# Nanobody variants against a DUF1330 domain-containing protein

The target was a DUF1330 domain-containing protein from the Terrabacteria group.

Target sequence: MTIYALNLFDIADRDEYLAYSKRSPAEVGKHGGRVVALGQFNDSITGDIEPRKVLILVEWDSREAFDSYRDDPELADLHAHRENGSSSYIWHLFDRLDDLRPLLKIQ

Starting nanobody, numbered sequentially along the chain: QLQLVESGGGLVQAGGSMRLSCAASRNVIGEPMGWHRQAPGKQRELVAKIDIFETDYADSVKGRFTISRDNTKNTVYLQMNSLKVEDTAVYYCAAEDNGSGEEYWGQGTQVTVSS

Structure prediction before any mutation:
């Protein structure tokens, strides 16, 4: 089942995040993912969480595709670049929906 | 599958300007894209490329050509200023699929610079 991975974070070390971003689009693609949105923080309208400055939304072919990217031992150095280059990282997974009926049905 | 469609080519006088567009059939955020050109009797050469972190240009066009992108339109542009007769060529848009590494090419658009 197709999923969305929400990435909200701040850039803490530009050189480390650049090292991550030079490789990560290709590795995401190889593992069955694709970036579908990039955003820069504009404003906080409401919410209980502290704002993050960067938005990246990734669509993955499946949960297994996402897990293979996250857990690939050959990408350990790449993931270290992400962790060292970013802070306050939120990484949430969502099932893709065609509409909201699954969430609005009680029975 | 990725389809690329170039537009904006034509005839222009030396010293003039022209902007080429390359529309992609899907979202290409994060994928390397570029422009190549082929003059008659010559090999195809890279002109400019863009990805999410940098741009790069052939030495022969530095300072005169600018590559840019608009992700809301899935479009990459080549702004060509101070055109010279030697810039005459068929210009091709290219993209590399991140997953497969496969290269996709447009049909090409003719740019002719007259003296």
């Amino acid at each position: 089942m197709t999923i969305y991975a929400l990435n909200l974070f701040d850039i803490a070390d530009r050189d480390e995040y650049l090292a991550y971003s030079k490789r990560s689009p290709a590795e995401v693609g190889k593992h069955g993912g694709r970036v579908v949105a990039l955003g820069q923080f504009n404003d906080s309208i409401t919410g209980d969480i502290e704002p993050r400055k960067v938005l990246i939304l990734v669509e993955w072919d499946s949960r297994e595709a996402f897990d293979s990217y996250r857990d690939d031992p050959e990408l350990a150095d790449l993931h270290a670049h992400r962790e060292n280059g970013s802070s306050s990282y939120i990484w949430h997974l969502f099932d893709r929906l065609d509409d909201l009926r699954p969430l609005l049905k009680i029975q | 599958q990725l389809q690329l469609v170039e537009s904006g080519g034509g005839l222009v006088q030396a010293g003039g300007s022209m902007r080429l567009s390359c529309a992609a059939s899907r979202n290409v955020i994060g994928e390397p894209m570029g422009w190549h050109r082929q003059a008659p009797g010559k090999q195809r050469e890279l002109v400019a490329k863009i990805d999410i972190f940098e741009t790069d240009y052939a030495d022969s066009v530095k300072g005169r050509f600018t590559i840019s992108r608009d992700n809301t339109k899935n479009t990459v542009y080549l702004q060509m200023n101070s055109l010279k007769v030697e810039d005459t060529a068929v210009y091709y848009c290219a993209a590399e699929d991140n997953g497969s590494g496969e290269e996709y090419w447009g049909q090409g658009t003719q740019v002719t610079v007259s003296s």

All structures and binding outcomes here were predicted by a model, and none was measured experimentally.

## Round 1: G30Y/G99D

G30Y/G99D underperformed the starting design in silico by a wide margin. The binder's Gly30, in CDR1, had grazed target Pro25, while Gly99, in CDR3, had lain just within reach of target Gly29 and Lys30. With both glycines replaced, the nanobody could not be placed reliably on the target. Added bulk, added charge or lost backbone freedom could have been responsible, and the pairing left the blame unassigned. The starting design remained the current lead.

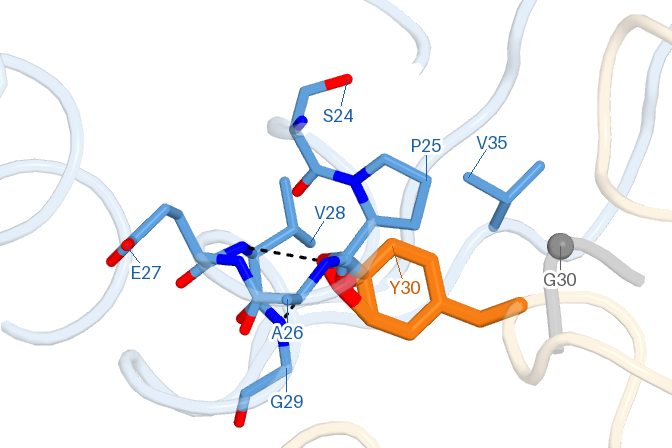
G30Y is shown with the old residue in gray, the new side chain in orange and target residues, including Pro25, Gly29 and Val35, in blue. In every panel, a dashed line is a polar contact in that particular model; only those that persist from model to model count as bonds in the text.

## Round 2: G99A

With G99A, predicted affinity rose. Like the glycine before it, the binder's Ala99 made only glancing contact with Gly29 and Lys30 on the target's helix, so the contacts did not explain the gain. Alanine restricts the backbone more than glycine and may have steadied CDR3 while adding little bulk. The variant became the current lead.

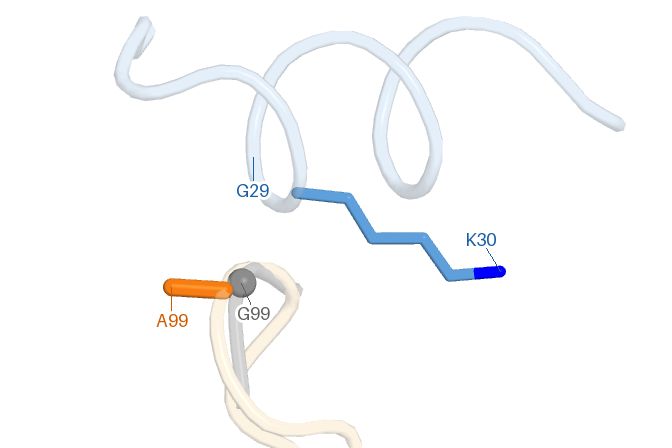
G99A appears beside target Gly29 and Lys30.

## Round 3: I29L

Predicted affinity fell sharply with I29L. In the current lead, Ile29 of CDR1 rested against target Val35, Val36 and Leu38, a hydrophobic stretch of strand, whereas the leucine variant had no dependable binding mode. The two side chains are isomers that branch at different carbons, which suggested that this patch was sensitive to shape as well as hydrophobicity. Ile29 stayed.

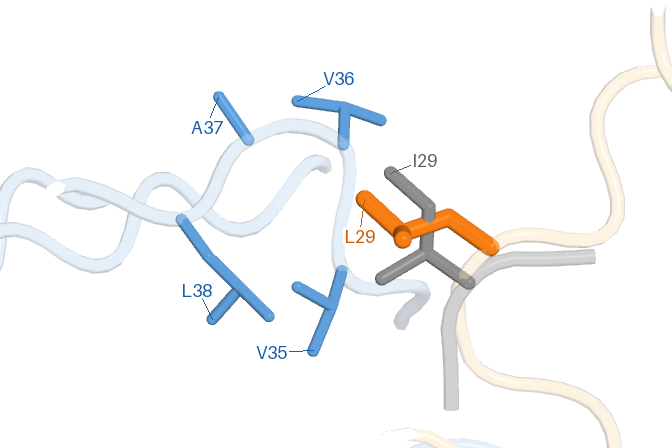
I29L is drawn with target Val35, Val36, Ala37 and Leu38.

## Round 4: F53G

F53G had a much lower predicted affinity than the current lead. The ring of Phe53, in CDR2, had covered Leu18, Ser21 and Lys22 on the target's helical surface, and glycine kept only a faint contact with Leu18. Its binder neighbours gained contacts: Ile52 met target Ser21, and Glu54 lay against target Lys22 and formed a salt bridge with it. These apparently could not replace a nonpolar side chain at position 53, and the mutation was dropped.

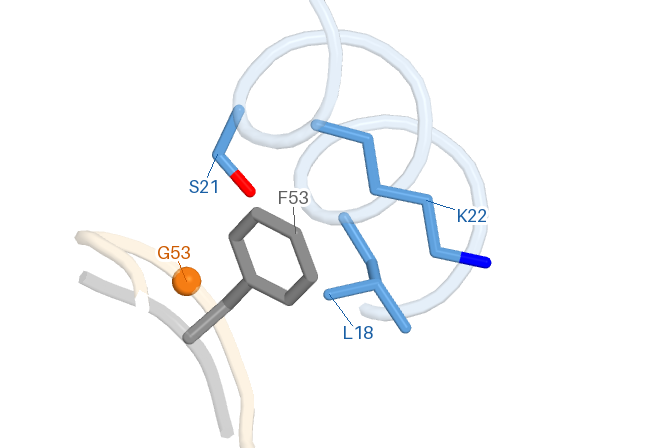
The view of F53G includes target Leu18, Ser21 and Lys22.

## Round 5: N98I

N98I heavily underperformed the current lead in silico. Asn98 of CDR3 had nestled against Pro25 and Ala26 of the target's helix, but with isoleucine the modelled complex became uncertain. Although both target residues are nonpolar, this more hydrophobic partner did not suit them, perhaps because branching next to the backbone crowded a close fit. Asn98 was retained.

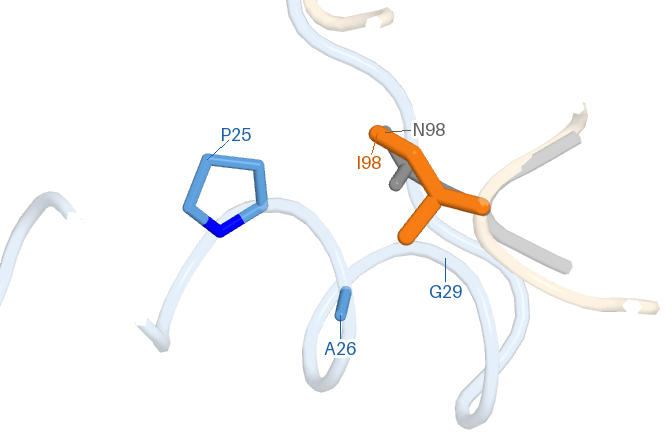
N98I is seen alongside target Pro25, Ala26 and Gly29.

## Round 6: I52S/F53E

For I52S/F53E, predicted affinity was far lower. In CDR2, Ile52 had leaned on target Pro25 and Phe53 on target Leu18, Ser21 and Lys22. The double mutant yielded no trustworthy arrangement of the two proteins. A small polar residue and an acid probably stripped the loop of its hydrophobic contact surface, though their separate costs were unknown. Neither was kept.

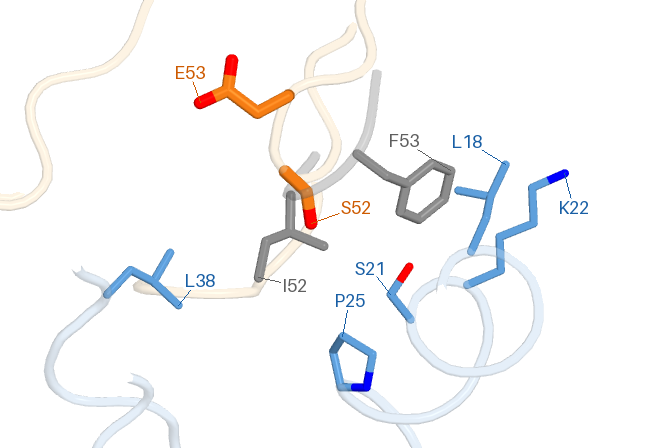
I52S/F53E is laid onto the earlier design's pose, with target Leu18, Ser21, Lys22, Pro25 and Leu38.

## Round 7: I29M

I29M brought a steep fall in predicted affinity. Where the binder's isoleucine had fitted against target Val35, Val36 and Leu38, methionine left the nanobody without a well-defined position. Methionine is hydrophobic but long, unbranched and flexible. Taken with the leucine result, this pointed to a preference for a side chain branched at its beta carbon. The current lead was unchanged.

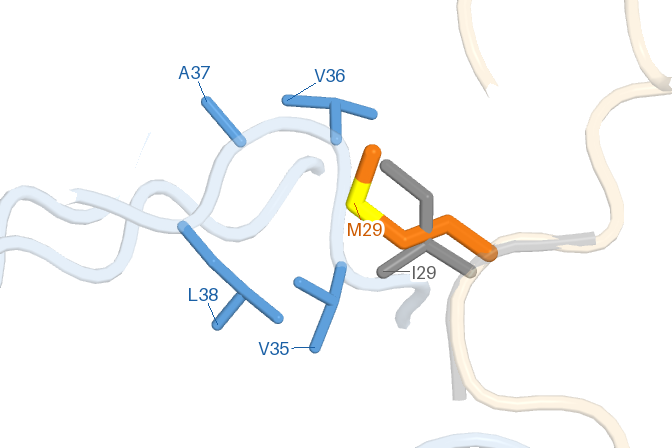
Target residues Val35 through Leu38 accompany I29M.

## Round 8: N98Q

With N98Q, predicted affinity was much lower than the current lead's. The binder's Asn98 had sat against target Pro25 and Ala26, and no reliable interface was modelled for glutamine. Because glutamine carries the same amide one methylene farther out, the extra reach was the likely problem. The mutation was discarded.

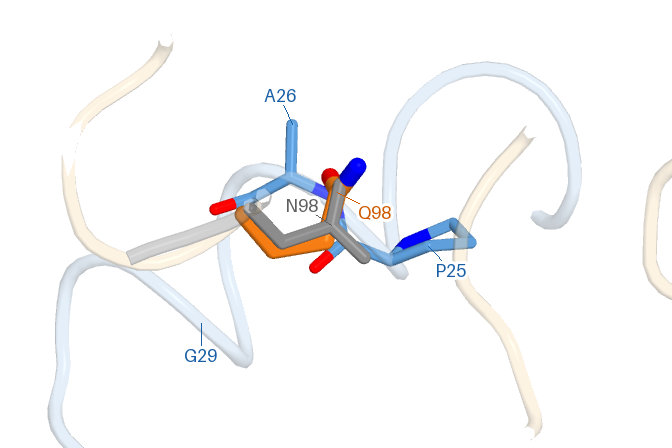
This close-up shows N98Q with target Pro25, Ala26 and Gly29.

## Round 9: G30I

In silico, G30I greatly underperformed the current lead. The binder's Gly30 had only skimmed target Pro25, yet replacing it left the docking unresolved. There may have been no room for a large side chain, or CDR1 may have needed a backbone shape that favors glycine. Either reading also fitted round 1, where tyrosine occupied this position. Gly30 stayed.

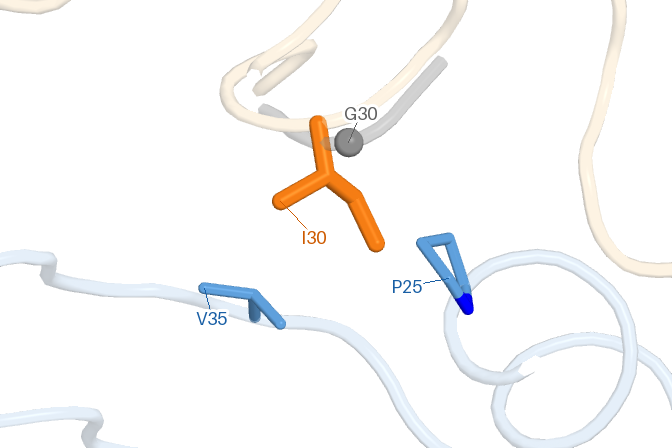
G30I is pictured with target Pro25 and Val35.

## Round 10: N27L

Predicted affinity fell with N27L. Asn27 of CDR1 had formed a hydrogen bond to the backbone of target Val35, and leucine exchanged it for nonpolar contact with target Val36. An exposed strand backbone offers polar groups that an amide can satisfy and a hydrocarbon cannot, so the new contact seemed worth less than the lost bond. Asn27 was kept.

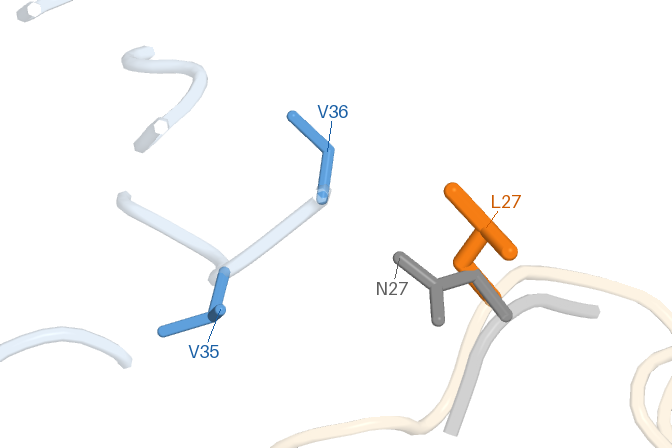
N27L appears next to target Val35 and Val36.

## Round 11: E96F/G101Q

E96F/G101Q outperformed the current lead in silico. Neither CDR3 position had been in steady contact with the target. Afterwards Gln101 lay against target Lys30, while Phe96 still had no consistent target partner. Glutamine may have extended the interface along the helix, and phenylalanine may have helped shape the loop, but neither was tested alone. Both joined G99A in the new current lead.

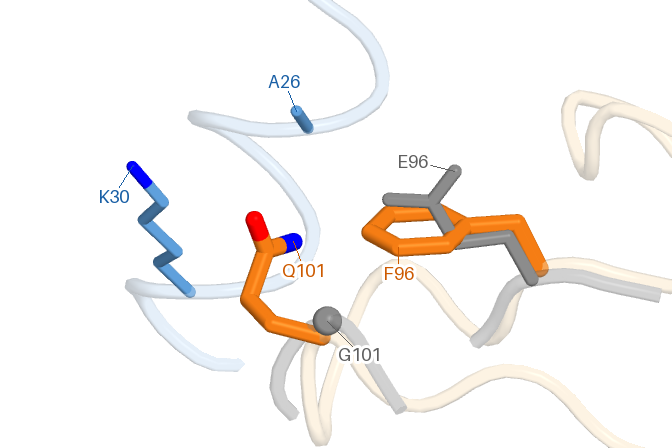
E96F/G101Q is displayed with target Ala26 and Lys30.

## Round 12: I29V

I29V lowered predicted affinity. Valine still met target Val35, Val36 and Leu38, but the hydrogen bond from binder Asn27 to the target's Val35 backbone disappeared. Valine shares isoleucine's beta branch, which may explain why it preserved the binding mode when leucine and methionine had not. Being one carbon smaller, it may have shifted CDR1 enough to disturb the neighbouring bond. It was not carried forward.

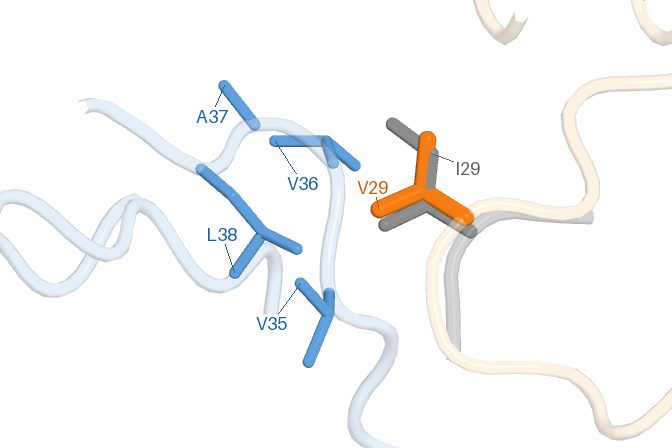
I29V is shown near target Val35, Val36, Ala37 and Leu38.

## Round 13: F53V

With F53V, predicted affinity was higher. The binder's Val53 reached the same target residues as phenylalanine, namely Leu18, Ser21 and Lys22, so the contacts alone did not account for the difference. Set beside the glycine result, this suggested that the site needed some nonpolar bulk and accommodated a compact side chain more easily than an aromatic ring. F53V entered the current lead.

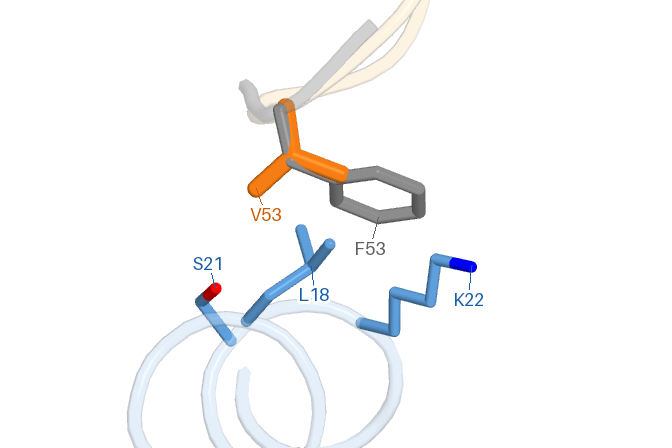
Target Leu18, Ser21 and Lys22 are drawn with F53V.

## Round 14: E31D/A99S

E31D/A99S left predicted affinity essentially unchanged. Glu31 of CDR1 had lacked a stable target contact, and Ala99 of CDR3 had just brushed target Gly29. Both replacements engaged target Arg34, Asp31 through a salt bridge and Ser99 through a hydrogen bond. However, binder Arg26 also came up against Arg34, bringing positive charges together. That repulsion, along with the cost of removing water from polar groups, may have cancelled the new bonds. The current lead stood.

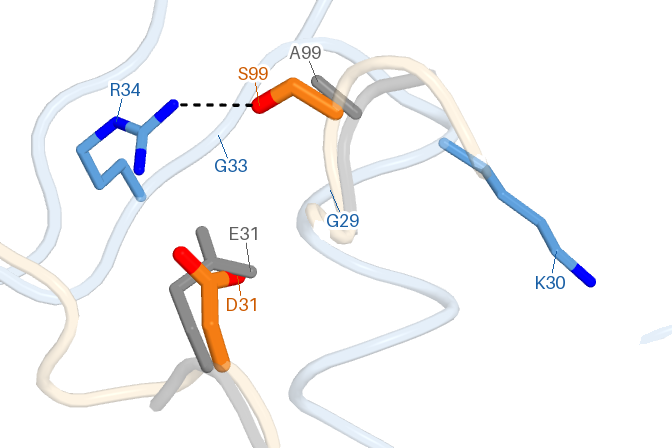
E31D/A99S is viewed with target Gly29, Lys30, Gly33 and Arg34.

## Round 15: N98P

N98P underperformed the current lead in silico. Proline kept asparagine's contacts with target Pro25 and Ala26 and added one with target Gly29. Meanwhile, in CDR2, contact with target Ser21 passed from Val53 to Ile52. The compact ring seemed to fit the site, but its rigid backbone or missing amide may have altered how the nanobody sat. Asn98 remained.

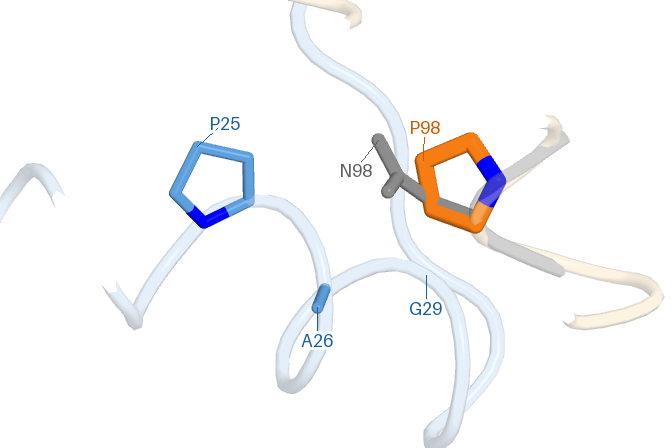
N98P sits in view of target Pro25, Ala26 and Gly29.

## Round 16: N98M

A large fall in predicted affinity followed N98M. The binder's methionine touched target Pro25 and Ala26 just as asparagine had, so the contacts offered no explanation. Across this position, the longer glutamine and methionine and the branched isoleucine all cost more than proline, consistent with a tight space best suited to a short amide. The mutation was set aside.

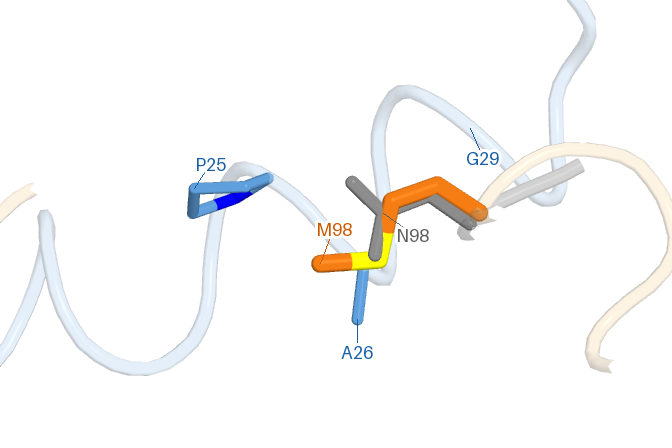
N98M is depicted with target Pro25, Ala26 and Gly29.

## Round 17: V53K

V53K gave a predicted affinity far below the current lead's. Lysine retained valine's contacts with target Leu18, Ser21 and Lys22, so no lost partner explained the drop. A plausible cause was its positive charge, placed near the target's own Lys22 and beside hydrophobic Leu18. The binder kept Val53.

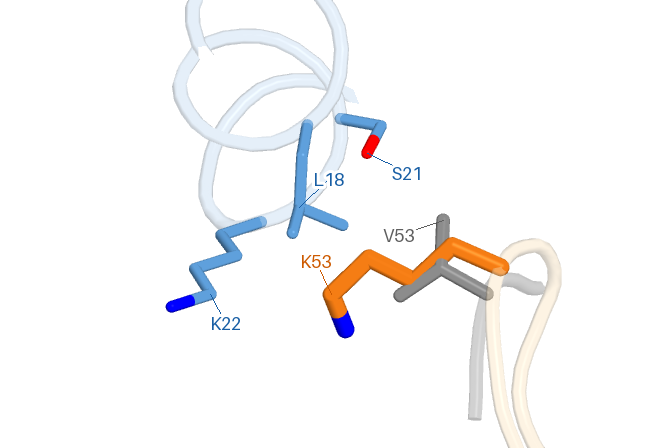
The close-up of V53K includes target Leu18, Ser21 and Lys22.

## Round 18: I29N

With I29N, predicted affinity fell a long way. Asparagine stayed against target Val35 and formed a hydrogen bond to the backbone of target Val36, but gave up isoleucine's nonpolar contacts with Val36 and Leu38. Binder Asn27 also lost its bond to the Val35 backbone. The new polar interaction appeared to be poor compensation, and the current lead was retained.

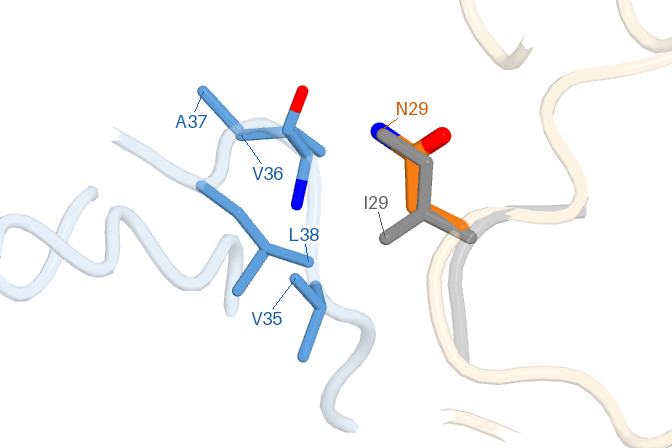
I29N is presented with target Val35, Val36, Ala37 and Leu38.

## The final design

The best design overall came from round 13 and carried F53V/E96F/G99A/G101Q. Its predicted affinity was far higher than the starting design's, and its interface was modelled with confidence.

Final sequence: QLQLVESGGGLVQAGGSMRLSCAASRNVIGEPMGWHRQAPGKQRELVAKIDIVETDYADSVKGRFTISRDNTKNTVYLQMNSLKVEDTAVYYCAAFDNASQEEYWGQGTQVTVSS

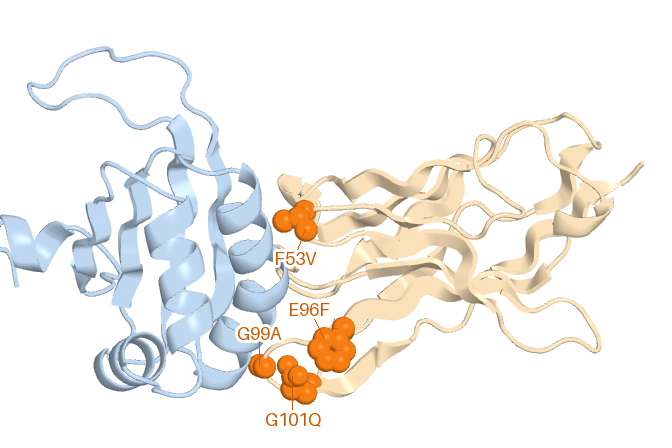
The whole final complex is shown with the target in pale blue, the binder in pale orange and the side chains that differ from the start as orange spheres.

## What this target wants from a binder

Along the target's strand, the predictions favored isoleucine at binder position 29, against Val35, Val36 and Leu38, and asparagine at 27, bonded to the Val35 backbone. On the helical surface they favored a nonpolar CDR2, with compact valine at 53 against target Leu18, Ser21 and Lys22. Binder Ile52 bridged target Pro25 and Leu38, although it was never changed alone. In CDR3 they favored asparagine at 98 against target Pro25 and Ala26, alanine at 99, and the Phe96 and Gln101 pair, with the glutamine reaching target Lys30.

The predictions disfavored bulky replacements for binder Gly30, even conservative changes to Ile29, leucine at 27, longer or branched side chains or proline at 98, and glycine or lysine at 53. Glutamate at 53 also fared poorly when paired with serine at 52. New salt bridges and hydrogen bonds did not by themselves ensure higher predicted affinity, particularly when they came with lost nonpolar contact or like charges close together.